Designing a minibinder against a Caudoviricetes amidase

This site on an amidase from Caudoviricetes poses a mixed chemical problem. A strand, a helix and several loops present backbone groups, hydrophobic side chains and charges close together, and a binder must compensate for the water it displaces from each.

Target sequence: MSFVNLKWKKRDATDYIYIVKRDLKGVDIETLRNKCIRKGGLDTGYHYVIRANGDVEPDRPDYAYAGWCFAHEERSVSVLIDTAGTGKVTMASKKALKKILSKYPKAEVKEVEMSEEEEI

Starting binder, 79 residues: MTAQEVAERLEVAIRAFLAERGYPLSVRVTVDDDNIITVRVDSKKYKDPMEFEVPAKNEITETEYEAILGEILQIIANQ

The predicted pose of the binder on its target:
């Protein structure tokens, strides 16, 4: 029986969907979290990580703040798309992304370019 | 141990763990009027904290304390 309940602060609204695309170089989500912590985060900061095969790996609960969204953390959903070295978003990943976008049809989609050094 | 004594021990132990690992995180532990312990971990870059809630009893054993600490440290260290 667990003695501890992890709680996330509920975001105020969903006005934006932030999308970051990068080659994750085959690292698993646990490794990605550790890298983010060492750069000053708490976790990956993303609600969803979409792999090149279309698999969706949730990290933060959907209702939570985004971990980083350029001062919009309290009103954003954040998505990381693994390009797996191709530089492109696969059709499977586009399909998975479309399902996420459909949950928030009024949200403004913001595509952001970030280097590995800038990401938390 | 009381909830307050556990909270004080958790804060010290978690800070020591973060410092040893070089994690740039801060921790604060509080106890409310219902003896619920809240462990709040803040980062430098994220606006929101990581919060752990521990329902406290009148007395918490050493074994229970160790389990609570272990769970929190596992989650912080990506476990």
């Amino acid at each position: 029986m667990s003695f501890v309940n992890l709680k996330w602060k509920k975001r105020d609204a969903t006005d934006y969907i932030y999308i970051v695309k990068r080659d994750l170089k085959g690292v698993d989500i646990e490794t990605l979290r550790n890298k983010c912590i060492r750069k000053g985060g708490l976790d990956t900061g993303y609600h969803y990580v979409i792999r090149a095969n279309g698999d969706v790996e949730p990290d933060r609960p959907d209702y939570a703040y985004a971990g980083w969204c350029f001062a919009h953390e309290e009103r954003s959903v954040s998505v990381l798309i693994d390009t797996a070295g191709t530089g492109k978003v696969t059709m499977a990943s586009k399909k998975a992304l479309k399902k996420i976008l459909s949950k928030y049809p009024k949200a403004e989609v913001k595509e952001v370019e970030m280097s590995e050094e800038e990401e938390i | 141990m009381t909830a307050q004594e556990v909270a004080e021990r958790l804060e010290v132990a978690i800070r020591a763990f973060l410092a040893e690992r070089g994690y740039p995180l801060s921790v604060r532990v509080t106890v409310d009027d219902d003896n619920i312990i809240t462990v709040r971990v803040d980062s430098k870059k994220y606006k929101d904290p990581m919060e752990f809630e521990v329902p406290a009893k009148n007395e918490i054993t050493e074994t229970e304390y160790e389990a609570i600490l272990g769970e929190i440290l596992q989650i912080i260290a990506n476990q």

The structures and the effect of each mutation are inferred by computation, not measured. Each trial alters the template, meaning the best design so far. Residues belong to the binder unless marked as the target's.

Problem 1. Is predicted binding to the target diminished in the D48N variant?

Solution. Yes, it is diminished. Loop residue D48 forms a salt bridge with target R60 and rests against target Y65. Asparagine keeps the latter contact and gains a hydrogen bond to the backbone of target K9, but it has no charge for the bridge. The new bond apparently does not repay that loss, and the template keeps D48.

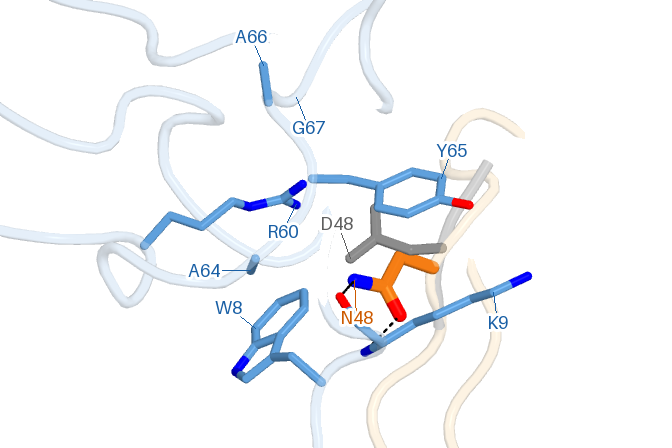
D48N near target K9, R60 and Y65, with the old side chain in gray, the new one in orange and target residues in blue. These views use one predicted model apiece and draw its polar contacts as dashes; the discussion ignores those that don't recur across predictions.

Problem 2. Do Y23W and D48E together impair modelled binding?

Solution. Yes, the model has binding impaired. In its loop, W23 preserves tyrosine's contacts with target helix residues I37 and R38 and adds a hydrogen bond to target N34. E48 lies against target K9 and Y65 but makes no salt bridge with target R60. This suggests that length matters at position 48 as well as charge, although neither mutation is tested alone. Both are dropped.

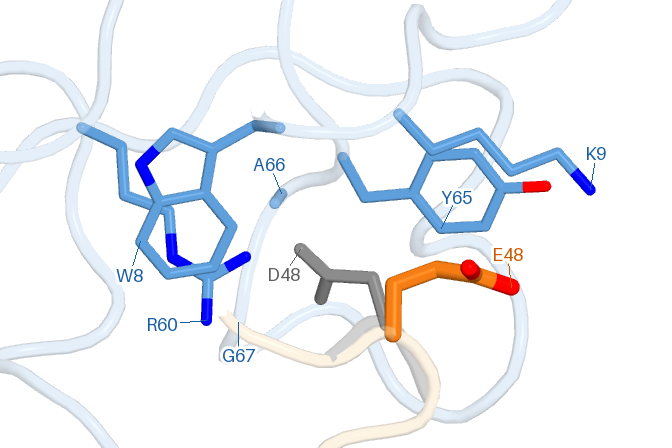
D48E with target K9, R60 and Y65.

Problem 3. What is the expected affinity change for the variant carrying E71Y and N78E?

Solution. A large decrease. E71, on the second helix, hydrogen-bonds to target S2 and the backbone of target F3 and V4, while loop residue N78 hydrogen-bonds to target R33. The variant cannot be placed reliably, so its contacts are unknown. Tyrosine may be a poor substitute for a carboxylate that accepts several hydrogen bonds, but either mutation could be responsible.

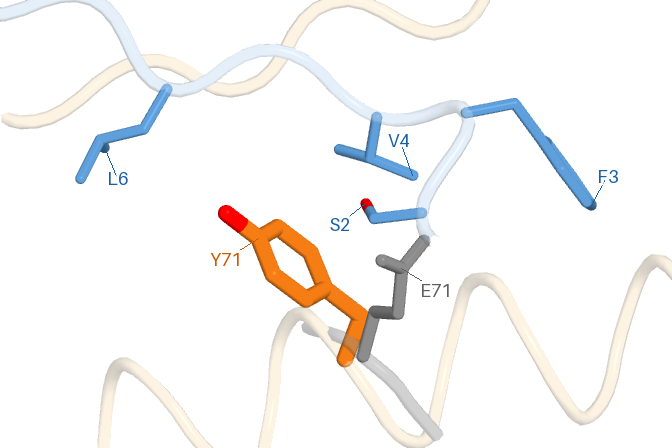
E71Y beside target S2, F3, V4 and L6.

Problem 4. Can you tell whether Y46L with D48V improves predicted affinity?

Solution. No, predicted affinity drops sharply. Loop residue Y46 nestles among target residues including G41, L42, R60 and W68, and hydrogen-bonds to the backbone of target D43, T44 and G45. Leucine has neither its ring nor its hydroxyl, and valine cannot reproduce the salt bridge of D48. Both losses plausibly contribute, though no dependable bound structure emerges to show how.

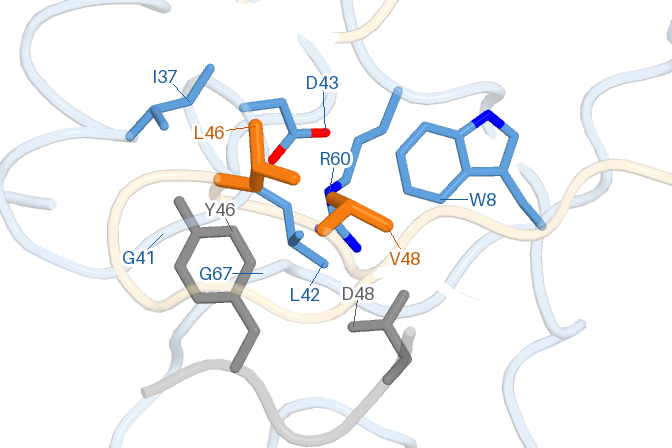
Y46L and D48V laid onto the earlier design's pose, near target G41, L42, D43 and R60.

Problem 5. Is computed binding diminished in the variant with S43Y and K44L?

Solution. Yes, it is greatly diminished. S43, on the second strand, hydrogen-bonds to the backbone of target G40 and sits against target G41 and L42. K44, in the following loop, only grazes target G40. A tyrosine may be too bulky for serine's place, but the variant's position is uncertain and the two effects cannot be separated.

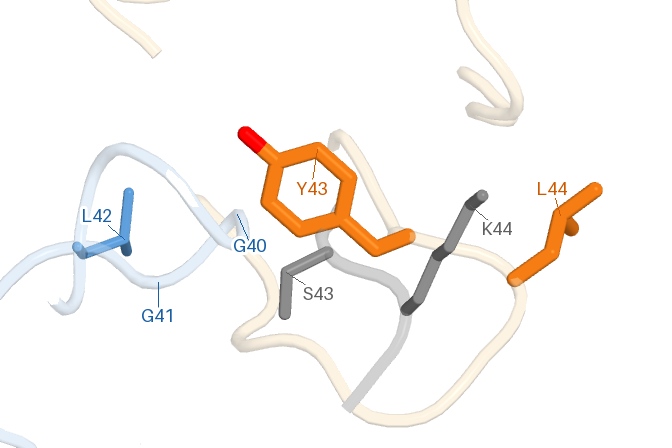
S43Y and K44L beside target G40, G41 and L42.

Problem 6. Do Y46F and F52H impair predicted binding of this binder to the target?

Solution. Yes, severely, and no trustworthy complex is found. Y46F removes the hydroxyl available for bonding to the target's backbone. F52H puts a smaller, more polar ring on the third strand, where phenylalanine covers target V4 and L6. Lost hydrogen bonding, poorer hydrophobic burial or both could account for the result.

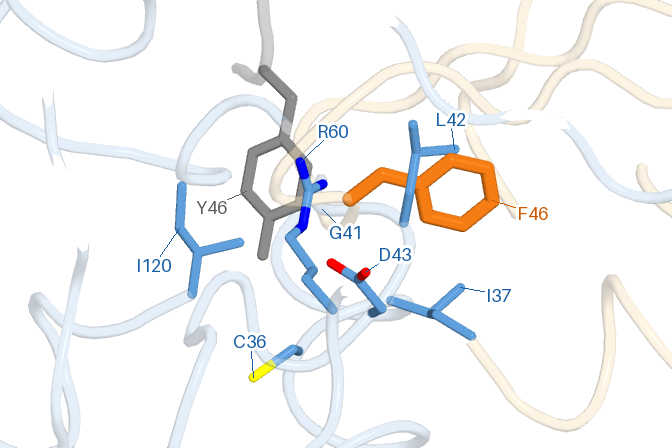
Y46F laid onto the earlier design's pose, among target G41, L42, D43 and R60.

Problem 7. What affinity change is expected for Y23D?

Solution. A large decrease. Y23 lies against target I37 and R38, whose side chains both offer hydrocarbon surface to a ring. Aspartate is short, charged and costly to bury, which probably outweighs any attraction to the arginine. The variant has no reliable placement, and the starting design remains the template.

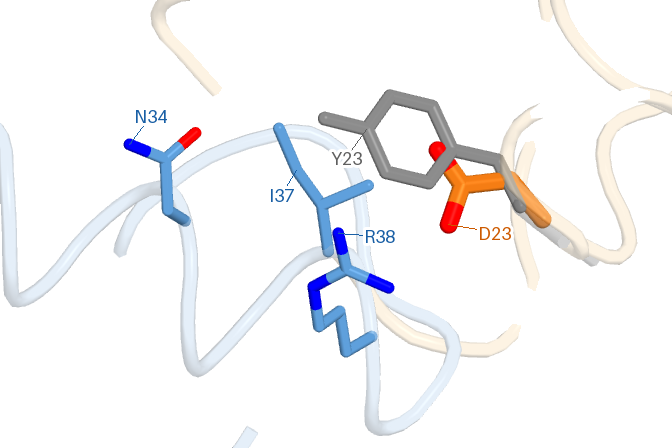
Y23D laid onto the earlier design's pose, facing target N34, I37 and R38.

Problem 8. Would you expect K44Q to improve affinity for the target?

Solution. Yes, predicted affinity improves. Where lysine only brushes target G40, Q44 makes a backbone-to-backbone hydrogen bond with it, although L25 loses contact with target L42. Because the new bond uses the main chain, glutamine presumably helps indirectly, perhaps by letting the loop settle differently. K44Q enters the template.

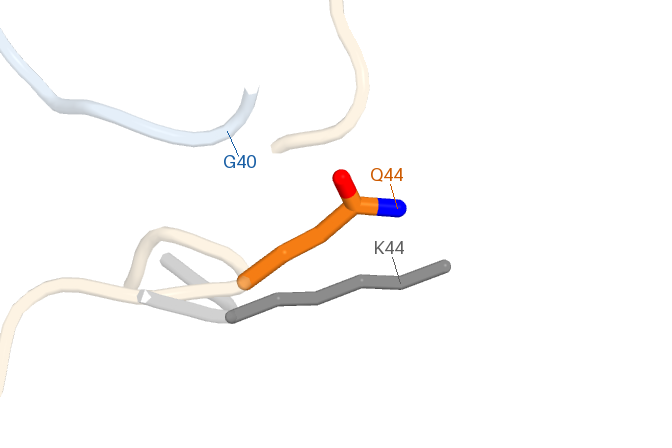
K44Q next to target G40.

Problem 9. Is modelled binding diminished in the E51R variant?

Solution. Yes, it is diminished. Either residue at this third-strand position keeps a backbone hydrogen bond with target K7. Elsewhere, the salt bridges from K47 to target E74 and from D48 to target R60 disappear, and D48 instead bonds to the backbone of target K9. Added positive charge near the target's lysines may disturb the neighbouring loop. The template keeps E51.

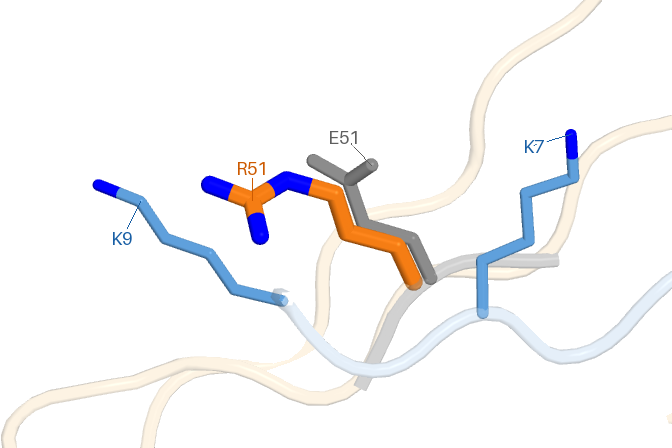
E51R with target K7 and K9.

Problem 10. Does P49E impair predicted binding?

Solution. No, predicted binding is left about intact. On the third strand, proline only skims target W8 and L42, and glutamate touches these and target K9 just as lightly. P24 and L25 gain contacts with the loop around target G40, while R21, Y23 and L25 lose some with the target's helix. These shifts seem to cancel, and the template is unchanged.

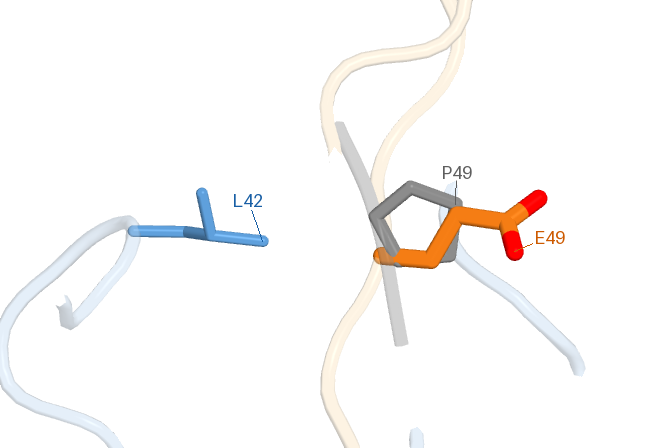
P49E near target L42.

Problem 11. What is the expected affinity change for the E51P variant?

Solution. A large decrease. E51 pairs its backbone with that of target K7, as E53 does with target N5, joining the two strands edge to edge. Proline lacks an amide hydrogen and constrains the backbone, so it probably breaks this pairing. No credible bound arrangement is obtained.

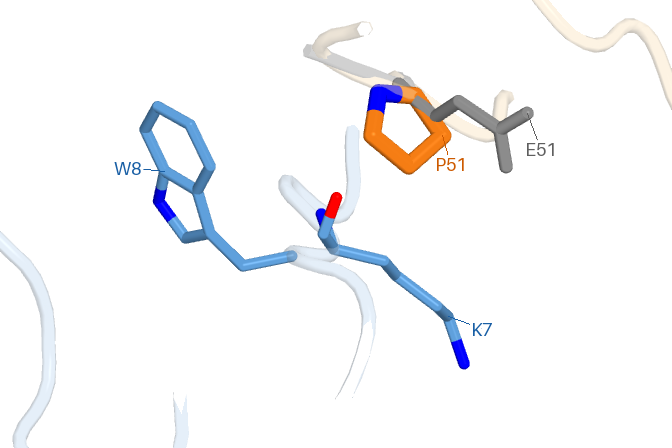
E51P laid onto the earlier design's pose, beside target K7 and W8.

Problem 12. Can you say whether E51R with E64L improves computed affinity?

Solution. No, computed affinity falls steeply. The loss is greater than with E51R alone, so E64L appears to add harm in this combination. E64, on the second helix, touches target F3 in the starting design. Leucine might seem suited to that aromatic neighbour, but without a dependable structure the contacts cannot explain the result.

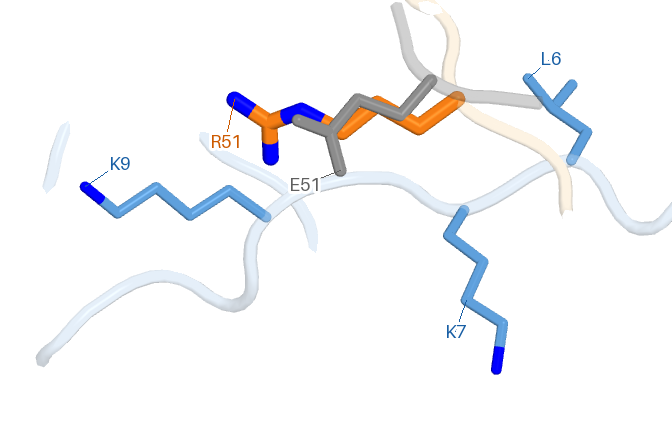
E51R laid onto the earlier design's pose, near target L6, K7 and K9.

Problem 13. Is predicted binding diminished when P49E and E51R are combined?

Solution. No, it is essentially undiminished. R51 keeps the backbone bond to target K7, and E49 makes only glancing contacts. The salt bridges lost with E51R alone survive, while contacts around Y23 again shift from the target's helix toward its loop. P49E thus seems to offset the arginine, possibly by restoring negative charge to the strand. The pair is not carried forward.

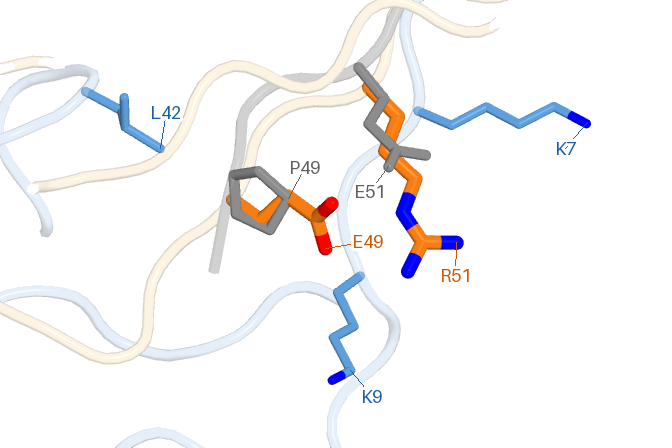
E51R and P49E with target K7, K9 and L42.

Problem 14. Do P49E and M50Y together impair modelled binding?

Solution. No, they greatly improve it. Y50, on the third strand, meets target L6, W8 and L42, just as methionine does. E49 now lies against target K9 and forms a backbone-to-backbone hydrogen bond with it, extending the strand pairing. Since P49E alone is neutral, M50Y makes the difference, though it may need E49 beside it. The broad ring plausibly fills the hydrophobic patch better and steadies the strand. Both mutations enter the template.

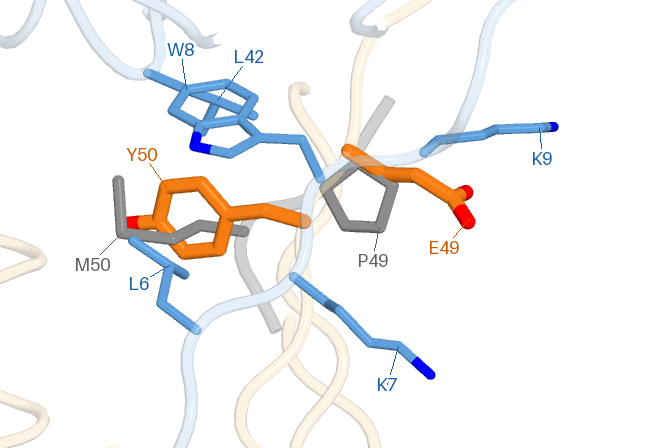
M50Y and P49E against target L6, W8, K9 and L42.

Problem 15. What affinity change is expected from Q44L with E64L?

Solution. A decrease. Neither Q44 nor E64 contacts the target consistently in the current template, and the leucines add only a faint touch between L64 and target M1. Elsewhere, K47 loses its salt bridge with target E74, and D48 approaches the like charge of target D43. The cost may therefore be indirect, and it cannot be assigned to one mutation. Neither is kept.

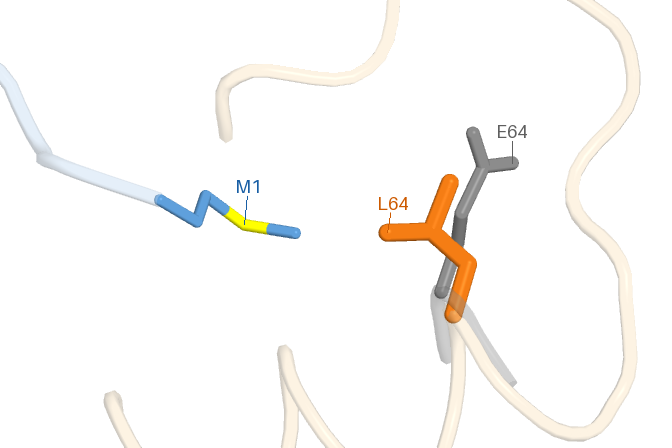
E64L near target M1, with the old binder laid onto the new pose.

Problem 16. Could you tell whether Y50V improves predicted affinity?

Solution. No, predicted affinity drops a long way. Valine still reaches target L6, W8 and L42, but E49 loses its backbone bond to target K9, and N78 loses hold of target R33. Valine, methionine and tyrosine all touch the same residues here, so what probably distinguishes them is how fully they cover the patch. Y50 stays.

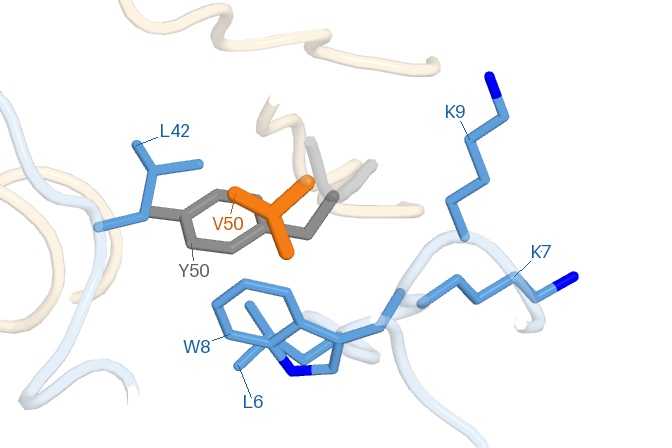
Y50V against target L6, W8, K9 and L42.

The best design overall carries K44Q, P49E and M50Y. Its interface is modelled with confidence, and it is predicted to bind far better than the starting binder.

Final sequence: MTAQEVAERLEVAIRAFLAERGYPLSVRVTVDDDNIITVRVDSQKYKDEYEFEVPAKNEITETEYEAILGEILQIIANQ

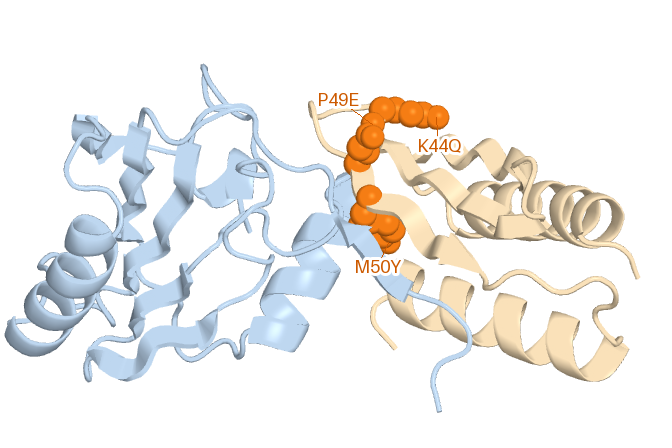
The whole final complex, with the target in pale blue, the binder in pale orange and the side chains that differ from the start as orange spheres.

Against this target, the predictions favor a binder strand whose positions 49, 51 and 53 pair through the backbone with target K9, K7 and N5. Glutamates suit this lysine-bearing edge. Between them, aromatic Y50 and F52 cover the hydrophobic surface of target V4, L6, W8 and L42, with the clearest evidence for a large ring at position 50.

Around that strand, the predictions favor an aromatic residue at 23 against target I37, glutamine over lysine at 44, and aspartate at 48 for target R60. They also support retaining small S43, aromatic Y46 and the hydrogen-bonding E71 and N78, although these are only tested in paired mutations. They disfavor proline at 51, arginine there without E49, valine at 50, aspartate at 23, and leucines placed together at 44 and 64, where there is little target surface to bury them against.